The target is large ribosomal subunit protein uL16c.

Target sequence: MNYNPKRTRFRKQHRGRMKGISYRGNTICFGKYALQALEPAWITSRQIEAGRRAMTRNARRGGKIWVRIFPDKPVTVRPAETRMGSGKGSPEYWVAVVKPGRILYEMGGVTENIARRAISIAASKMPIRAQFIISG

Starting nanobody, numbered sequentially: QVQLQESGGGLVQPGGSLRLSCAASGFSFSRSLMYWVRQAPEKGLEWVSTIDDEGEEIYYKDSVKGRFTVSRDNAKNTLYLQMNSLKPEDAAQYYCATQILEDNYAIKYRGQGTQVTVSS

The two are predicted to dock like this:
């Protein structure tokens, strides 16, 4: 069975690990090309979107992009003195928790040259080292 | 201003142990992801270990698993690296580092480092 999950079918998520997104997330599932993390990090929703936009801009008509991570962890970064005045703090940022080996993005429907360029730019938006890989 | 100051390096024989410390200030340490990285002469920076803000998710480079233990004391704003069974390949300048979330981007900072030398 070859399916390409639609956003609505597999995007229902809440805090913590979610059904529908791979528990390991370290293998290419959808496209021919991917960006794979080499280091652990928290990747912010803004960085994820920056990578997606870079790939979309370079994918040409007919290219398909899959975003394999979702920023489901809330992070509060305000100083402690701020929280004392108003009780418990609200989340200020949302991040995806990324382990080494995690697939961040996949791409298909394009040539390898286009994929390398698009994915290289997406890699530059990430706070960690990441590598281009090709589905075997 | 973010400040990270490593200490505890020194000279040790193969098989020996060292405990590194990193004193942190100028950011919310208890809400930050912390890293140990190292750099040997004429080599690039190498990731060693990561510990999350609560100390519950801990990651190690494969070559140090079982020998190194990272920990943190959020009350003292201090990160630790216990290094056991040290090998000559572990000799390097060791840095602590962090991600700071600013304007919805993760920006990395690191300290000045502390030298670890392993020789017989």
């Amino acid at each position: 069975m070859n399916y390409n999950p639609k956003r609505t079918r597999f995007r229902k998520q809440h805090r913590g690990r979610m059904k529908g997104i791979s528990y390991r997330g370290n293998t290419i599932c959808f496209g021919k090309y991917a960006l794979q993390a080499l280091e652990p990090a928290w990747i912010t929703s803004r960085q994820i979107e920056a990578g997606r936009r870079a790939m979309t801009r370079n994918a040409r008509r007919g290219g398909k992009i899959w975003v394999r991570i979702f920023p489901d962890k809330p992070v509060t970064v305000r100083p402690a003195e701020t929280r004392m005045g108003s009780g418990k703090g609200s989340p200020e940022y949302w991040v995806a928790v990324v382990k080494p080996g995690r697939i961040l993005y996949e791409m298909g429907g394009v040539t390898e040259n286009i994929a390398r360029r698009a994915i290289s730019i997406a890699a530059s938006k990430m706070p960690i080292r990441a590598q281009f890989i090709i589905s075997g | 201003q973010v400040q990270l100051q490593e200490s505890g390096g020194g000279l040790v024989q193969p098989g020996g142990s060292l405990r590194l410390s990193c004193a942190a200030s100028g950011f919310s340490f208890s809400r930050s992801l912390m890293y140990w990285v190292r750099q040997a002469p004429e080599k690039g920076l190498e990731w060693v270990s990561t510990i999350d803000d609560e100390g519950e998710e801990i990651y190690y480079k494969d070559s140090v698993k079982g020998r190194f233990t990272v920990s943190r004391d959020n009350a003292k704003n201090t990160l630790y690296l216990q290094m056991n069974s040290l090998k000559p390949e572990d000799a390097a300048q060791y840095y602590c580092a962090t991600q700071i979330l600013e304007d919805n981007y993760a920006i990395k900072y690191r300290g000045q480092g502390t030298q670890v030398t392993v020789s017989s």

All structures and binding effects described here are computed, and none has been measured.

## Variant 1

The mutation p.Ser28Ile replaces a CDR1 serine that only grazes target Val77. Predicted affinity rises, and the variant becomes the reference. Ile28 rests against target Arg78 and Pro79, and binder Gln99 gains packing with target Trp42. The larger, nonpolar side chain probably covers the target loop better.

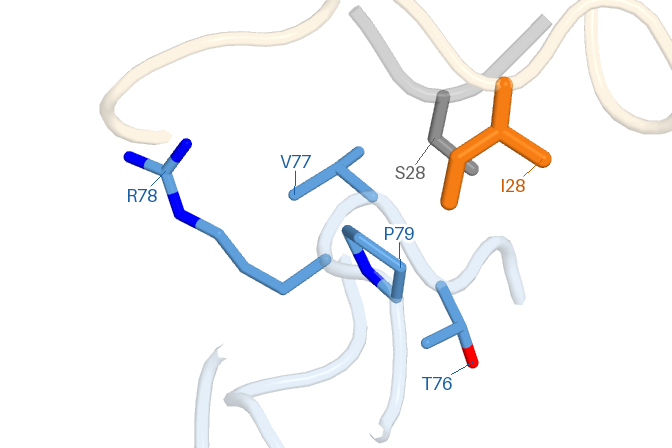
The p.Ser28Ile site, with the old side chain gray, the new one orange and target Thr76 to Pro79 blue. The close-ups each come from a single predicted structure, whose polar contacts are dashed; some don't hold up in repeat predictions, and the text doesn't count them.

## Variant 2

In CDR3, p.Leu101Tyr alters a leucine lying against target Val75 and Tyr93. The variant is predicted to bind much more weakly and is set aside. No reliable complex emerges, so contacts cannot explain the loss.

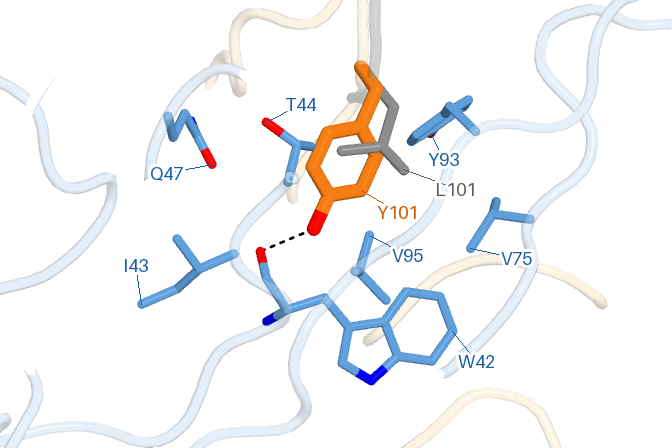
The p.Leu101Tyr site near target Trp42, Val75 and Tyr93.

## Variant 3

The mutation p.Gln99Met replaces a CDR3 glutamine that touches target Trp42 and hydrogen-bonds to its backbone. Predicted affinity falls sharply, and the reference stands. The binding mode is uncertain, but losing the amide's hydrogen bond is a plausible cause.

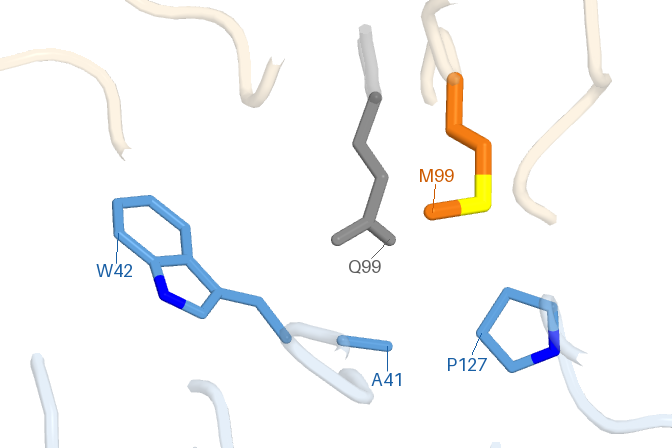
The p.Gln99Met site with target Ala41, Trp42 and Pro127.

## Variant 4

This variant carries p.Arg31His/p.Asn104Gly/p.Ile107Val. Binder Arg31 touches target Thr76, while Ile107 has no lasting contact. Binder Asn104 hydrogen-bonds to target Ser45, lies against Arg46 and Tyr93, and bonds through its backbone to Thr44 and Tyr93.

The combination is predicted to bind more tightly and becomes the reference. His31 only brushes target Trp42, Val75 and Thr76, Gly104 keeps just the bond to target Thr44, and Val107 remains unengaged. Binder Ala106 loses contact with target Pro127. These sparser contacts do not explain the gain, and no single mutation can be credited.

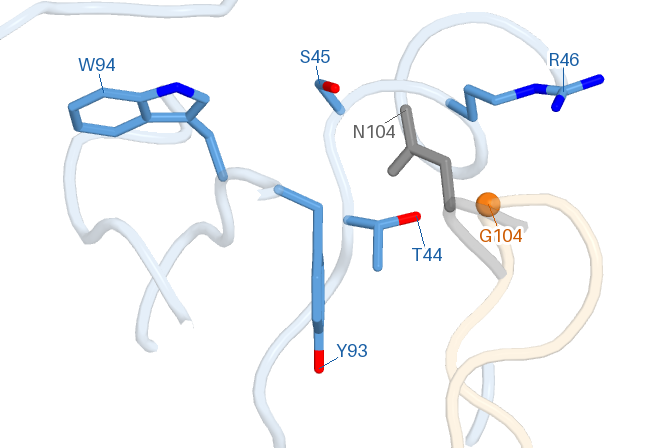
The p.Asn104Gly site with target Thr44, Ser45, Arg46 and Tyr93.

## Variant 5

Here p.Leu101Tyr is applied to the current reference, whose leucine touches target Val77 and Tyr93. Predicted affinity is higher, and the mutation is carried forward. Tyr101 keeps both partners and also reaches target Thr44. The contrast with variant 2 shows a dependence on background: nearby Gly104 might let CDR3 accommodate the ring, although its effect is not separated from those of His31 and Val107.

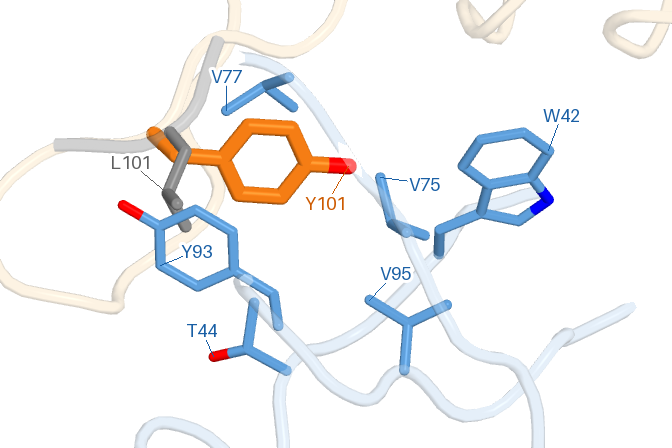
The p.Leu101Tyr site with target Thr44, Val77 and Tyr93.

## Variant 6

The mutation p.Ala106Val enlarges a CDR3 residue whose backbone hydrogen-bonds to target Gln47. It is expected to reduce affinity greatly and is not kept. The complex cannot be modelled with confidence; a branched side chain may crowd the loop and displace its backbone.

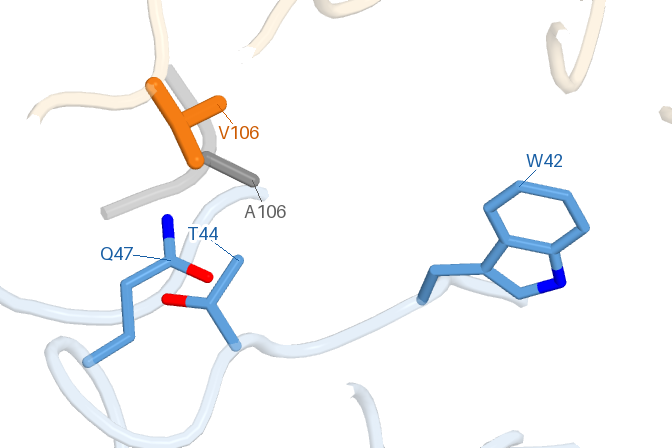
The p.Ala106Val site with target Trp42, Thr44 and Gln47.

## Variant 7

In CDR2, p.Tyr59Ile removes a ring that lies against target Pro40, Lys99 and Pro100. The variant is predicted to bind far worse, so Tyr59 stays. No dependable pose is found, but isoleucine probably lacks the reach and flat face to span these loop residues.

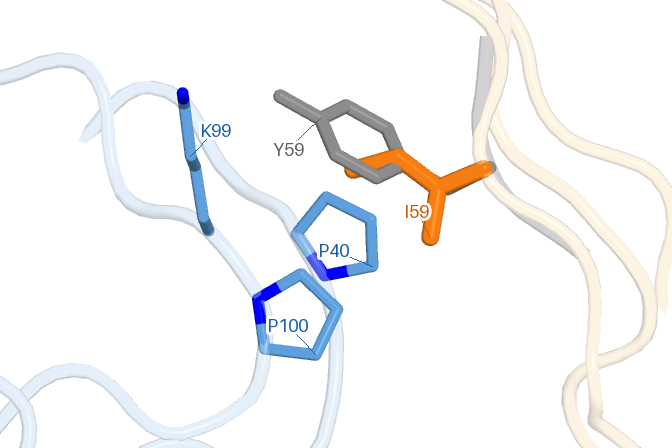
The p.Tyr59Ile variant laid onto the reference pose, with target Pro40, Lys99 and Pro100.

## Variant 8

The mutations are p.His31Pro/p.Met34Ser/p.Tyr105Ile. In the current reference, His31 hydrogen-bonds to the backbone of target Thr76, Met34 has no stable target contact, and Tyr105 covers target Arg46, Gln47 and Ala50. Predicted affinity is much lower, and none is retained. With no trustworthy pose, a distorted CDR1 and lost helix packing are both possible causes.

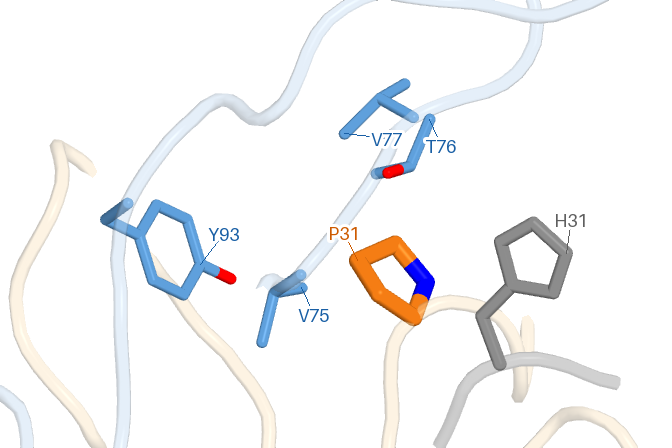
The p.His31Pro site with target Val75, Thr76, Val77 and Tyr93.

## Variant 9

The mutation p.Tyr35Asn shortens a CDR1 side chain that rests on target Pro40 and hydrogen-bonds to its backbone. Predicted affinity falls steeply, leaving the reference unchanged.

Asn35 makes no lasting contact, presumably because it is too short. In CDR3, Gln99 loses its packing with target Trp42 and Tyr101 with target Val77, while the backbone bond to target Arg46 passes from Asp103 to Gly104. Tyr35 may therefore help seat the wider interface.

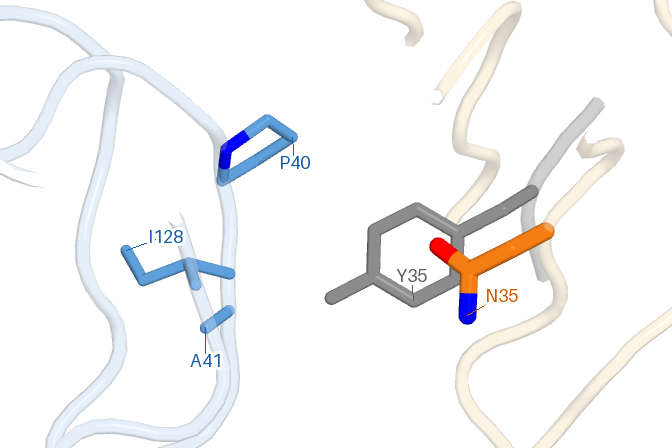
The p.Tyr35Asn site with target Pro40, Ala41 and Ile128.

## Variant 10

In p.Leu33Lys/p.Tyr35Phe/p.Asp103Thr, the original leucine touches target Ala41 and Trp42, the tyrosine engages target Pro40, and the aspartate's backbone bonds to target Arg46. The variant is predicted to bind far more weakly and is dropped. Its placement is unresolved. A charge on a nonpolar patch and the missing tyrosine hydroxyl could each contribute.

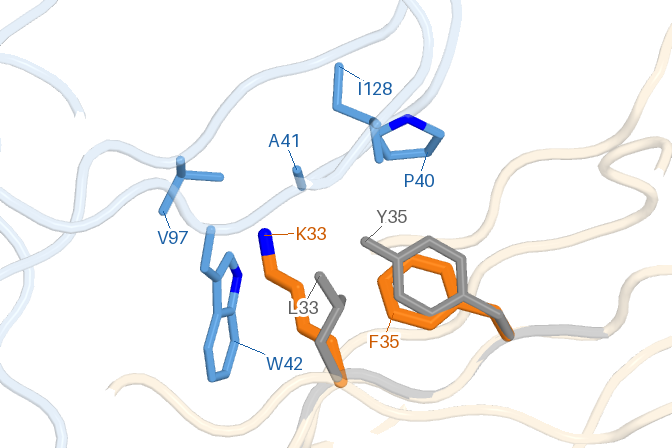
The p.Leu33Lys/p.Tyr35Phe sites laid onto the reference pose, with target Pro40, Ala41 and Trp42.

## Variant 11

The mutation p.Tyr105Leu replaces the ring lying along target Arg46, Gln47 and Ala50. Predicted affinity is far lower, and the reference keeps tyrosine. Leu105 merely skims target Thr44 and Gln47, and binder Tyr35 loses its packing with target Pro40. This helix seems to need a broader surface than leucine offers.

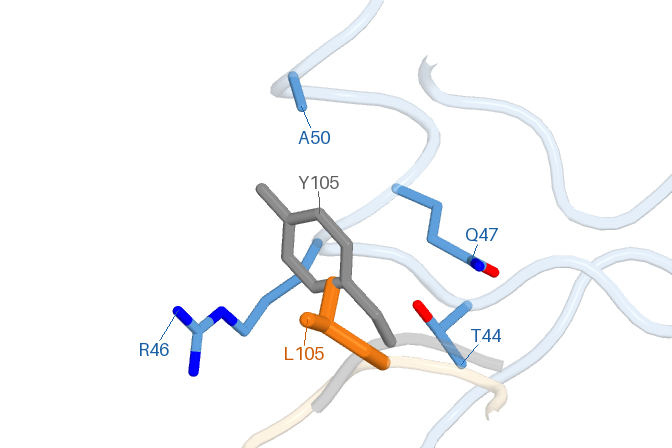
The p.Tyr105Leu site with target Thr44, Arg46, Gln47 and Ala50.

## Variant 12

The set p.Tyr35Leu/p.Tyr59Phe/p.Tyr105Asp changes the two tyrosines around target Pro40 and the one on the target helix. It is expected to reduce affinity markedly and is not adopted.

Leu35 disengages, whereas Phe59 preserves contact with target Pro40, Lys99 and Pro100. Asp105 forms a salt bridge with target Arg46 but leaves Gln47 and Ala50. Binder Glu57 pairs with target Lys99, and CDR3 contacts rearrange. The new salt bridges apparently cannot offset the lost packing and hydrogen bonds.

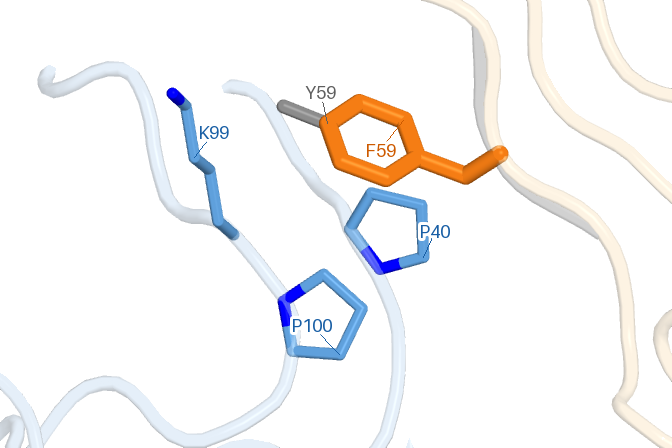
The p.Tyr59Phe site with target Pro40, Lys99 and Pro100, the reference binder laid onto the new pose.

## Variant 13

In p.Thr50Phe/p.Asp103Tyr/p.Lys108Trp, the threonine touches target Pro40, the aspartate's backbone bonds to target Arg46, and the lysine forms a salt bridge with target Glu39. The variant is predicted to bind much worse than the reference, which stands. No convincing complex results; added bulk and the loss of the charge pair are possible reasons.

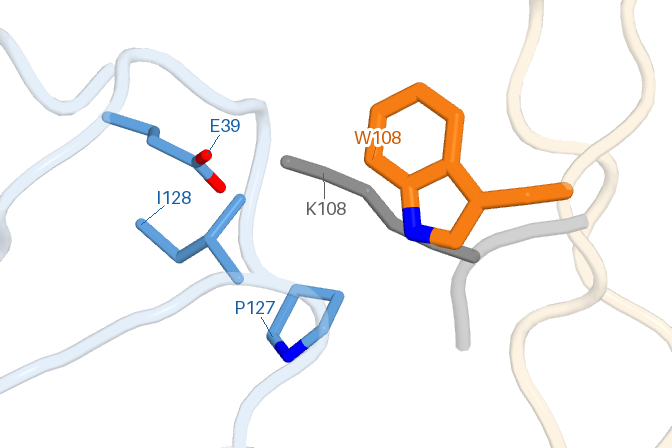
The p.Lys108Trp site with target Glu39, Pro127 and Ile128.

## Variant 14

The mutation p.Asp53Gly removes a CDR2 side chain that touches target Trp42 and pairs with target Lys73. Predicted affinity falls substantially, so Asp53 remains. Gly53 holds no contact, and binder His31 loses its bond to target Thr76. The carboxylate probably helps anchor CDR2 by complementing the lysine's charge.

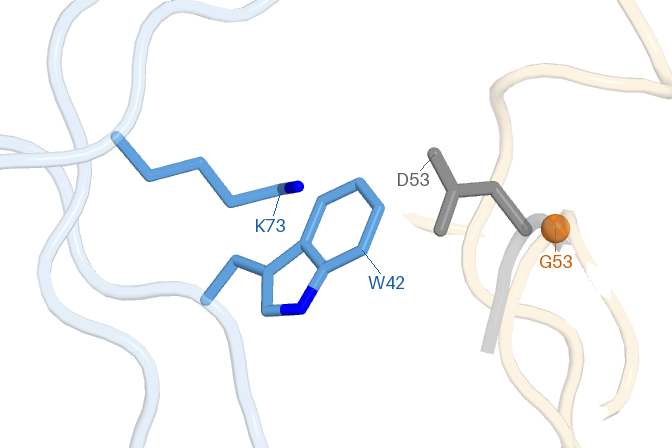
The p.Asp53Gly site with target Trp42 and Lys73.

## Variant 15

The set p.Asp53Thr/p.Tyr105Leu/p.Ala106Met alters the partners of target Trp42 and Lys73 and of the helix around target Gln47. Predicted affinity is much lower, and the reference is retained. No pose is reliable. Leu105 is already unfavorable alone, and the lost charge at binder position 53 and bulk at 106 may add to its effect.

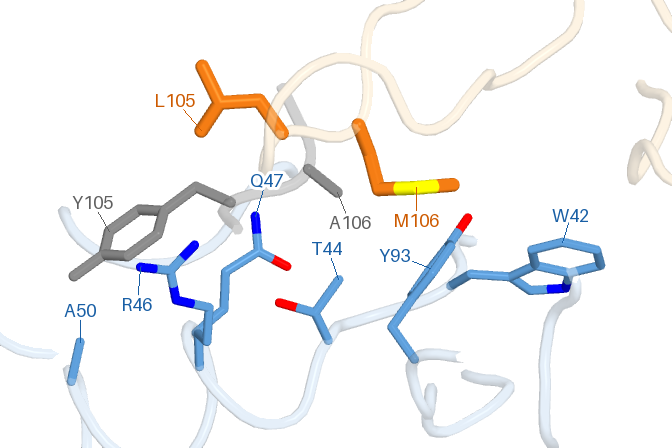
The p.Tyr105Leu/p.Ala106Met sites with target Trp42, Arg46, Gln47 and Ala50.

## Variant 16

The set p.Tyr35His/p.Tyr101Phe/p.Tyr105His exchanges rings that contact, respectively, target Pro40, the target's Thr44, Val77 and Tyr93 patch, and the target helix. The variant is predicted to bind more weakly and is not kept.

His35 and His105 scarcely reach target Pro40 and Arg46. Phe101 keeps its patch and adds target Val75 and Val95, while hydrogen bonds shift along CDR3. The smaller histidines may cost more than the phenylalanine recovers, though the effects are not separated.

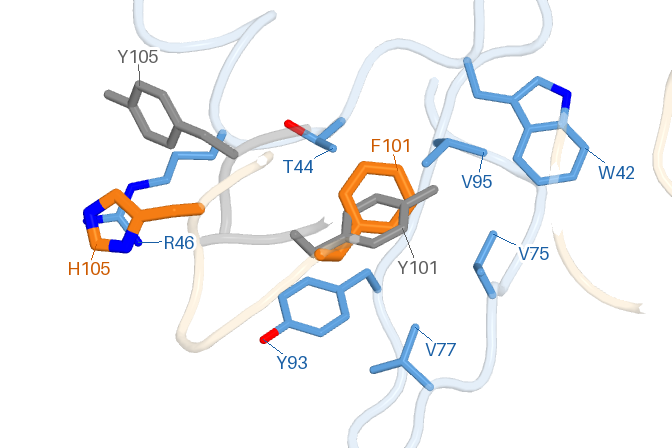
The p.Tyr101Phe/p.Tyr105His sites with target Arg46, Val75, Val77 and Tyr93, the reference binder laid onto the new pose.

## Variant 17

In p.Tyr35Trp/p.Thr50Trp/p.Tyr101Met, the first two original residues meet target Pro40, and the third meets target Thr44, Val77 and Tyr93. Predicted affinity falls far below that of the reference, which is kept. The geometry is uncertain, but two tryptophans may overfill the space around the proline.

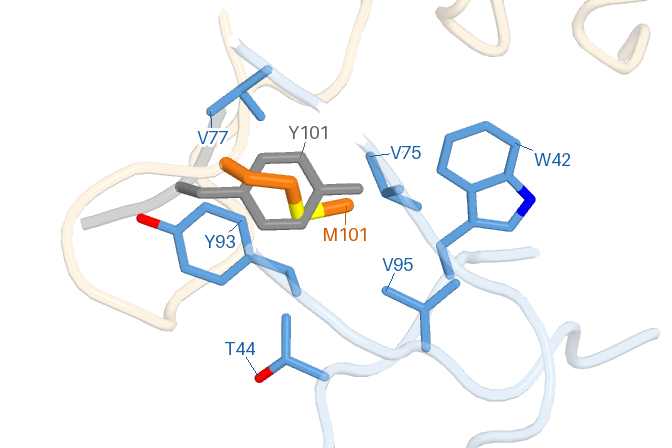
The p.Tyr101Met site with target Thr44, Val77 and Tyr93.

## Variant 18

The set p.Thr50Ile/p.Asp53Tyr/p.Tyr59Asp changes CDR2 residues that together contact target Pro40, Trp42, Lys73, Lys99 and Pro100. The variant is predicted to bind much more weakly and is discarded. No credible pose is obtained, although removing the binder's Tyr59 ring and Asp53 charge would fit the losses in variants 7 and 14.

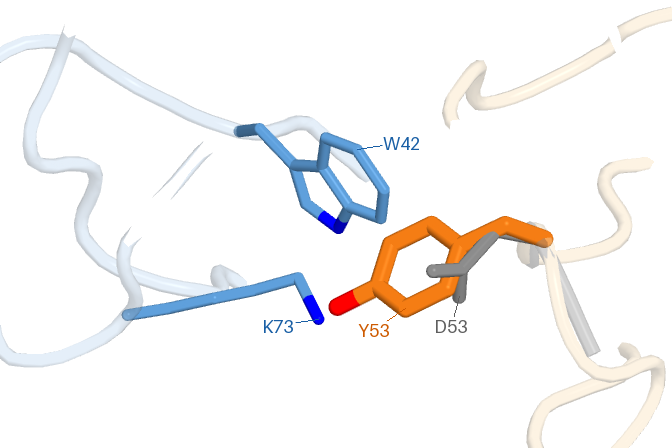
The p.Asp53Tyr site laid onto the reference pose, with target Trp42 and Lys73.

## Resulting design

The best design is variant 5, carrying p.Ser28Ile/p.Arg31His/p.Leu101Tyr/p.Asn104Gly/p.Ile107Val. It is predicted to bind far more tightly than the starting nanobody, and its interface is modelled with confidence.

Final sequence: QVQLQESGGGLVQPGGSLRLSCAASGFIFSHSLMYWVRQAPEKGLEWVSTIDDEGEEIYYKDSVKGRFTVSRDNAKNTLYLQMNSLKPEDAAQYYCATQIYEDGYAVKYRGQGTQVTVSS

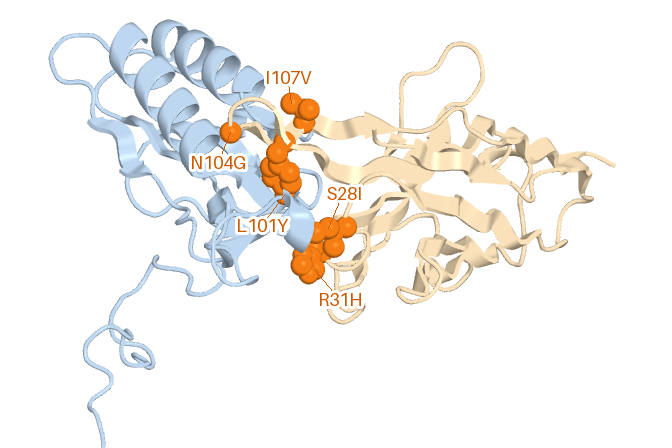
The final complex, with the target pale blue, the binder pale orange and side chains that differ from the start as orange spheres.

## What the predictions favor

The predictions favor a binder that surrounds target Pro40 with Tyr35, Trp47, Thr50 and Tyr59, with Tyr35 also bonding to the proline's backbone. Target Trp42 is met by nonpolar Leu33, the amide of Gln99, and Asp53. Charges are complementary, with binder Asp53 facing target Lys73 and binder Lys108 facing target Glu39, although Lys108 is never changed alone.

Against the target helix, the favored residues are a broad tyrosine at binder position 105 and a small alanine at 106. Nonpolar Ile28 suits the target loop from Val77 to Pro79. Tyrosine at binder position 101 is favored over leucine only in the background containing His31, Gly104 and Val107.

The predictions argue against shrinking the binder's tyrosines at 35, 59 or 105, removing the polar groups at 53 or 99, and enlarging position 106. Bulkier residues at 50 also appear unfavorable, but that evidence comes only from combined mutations.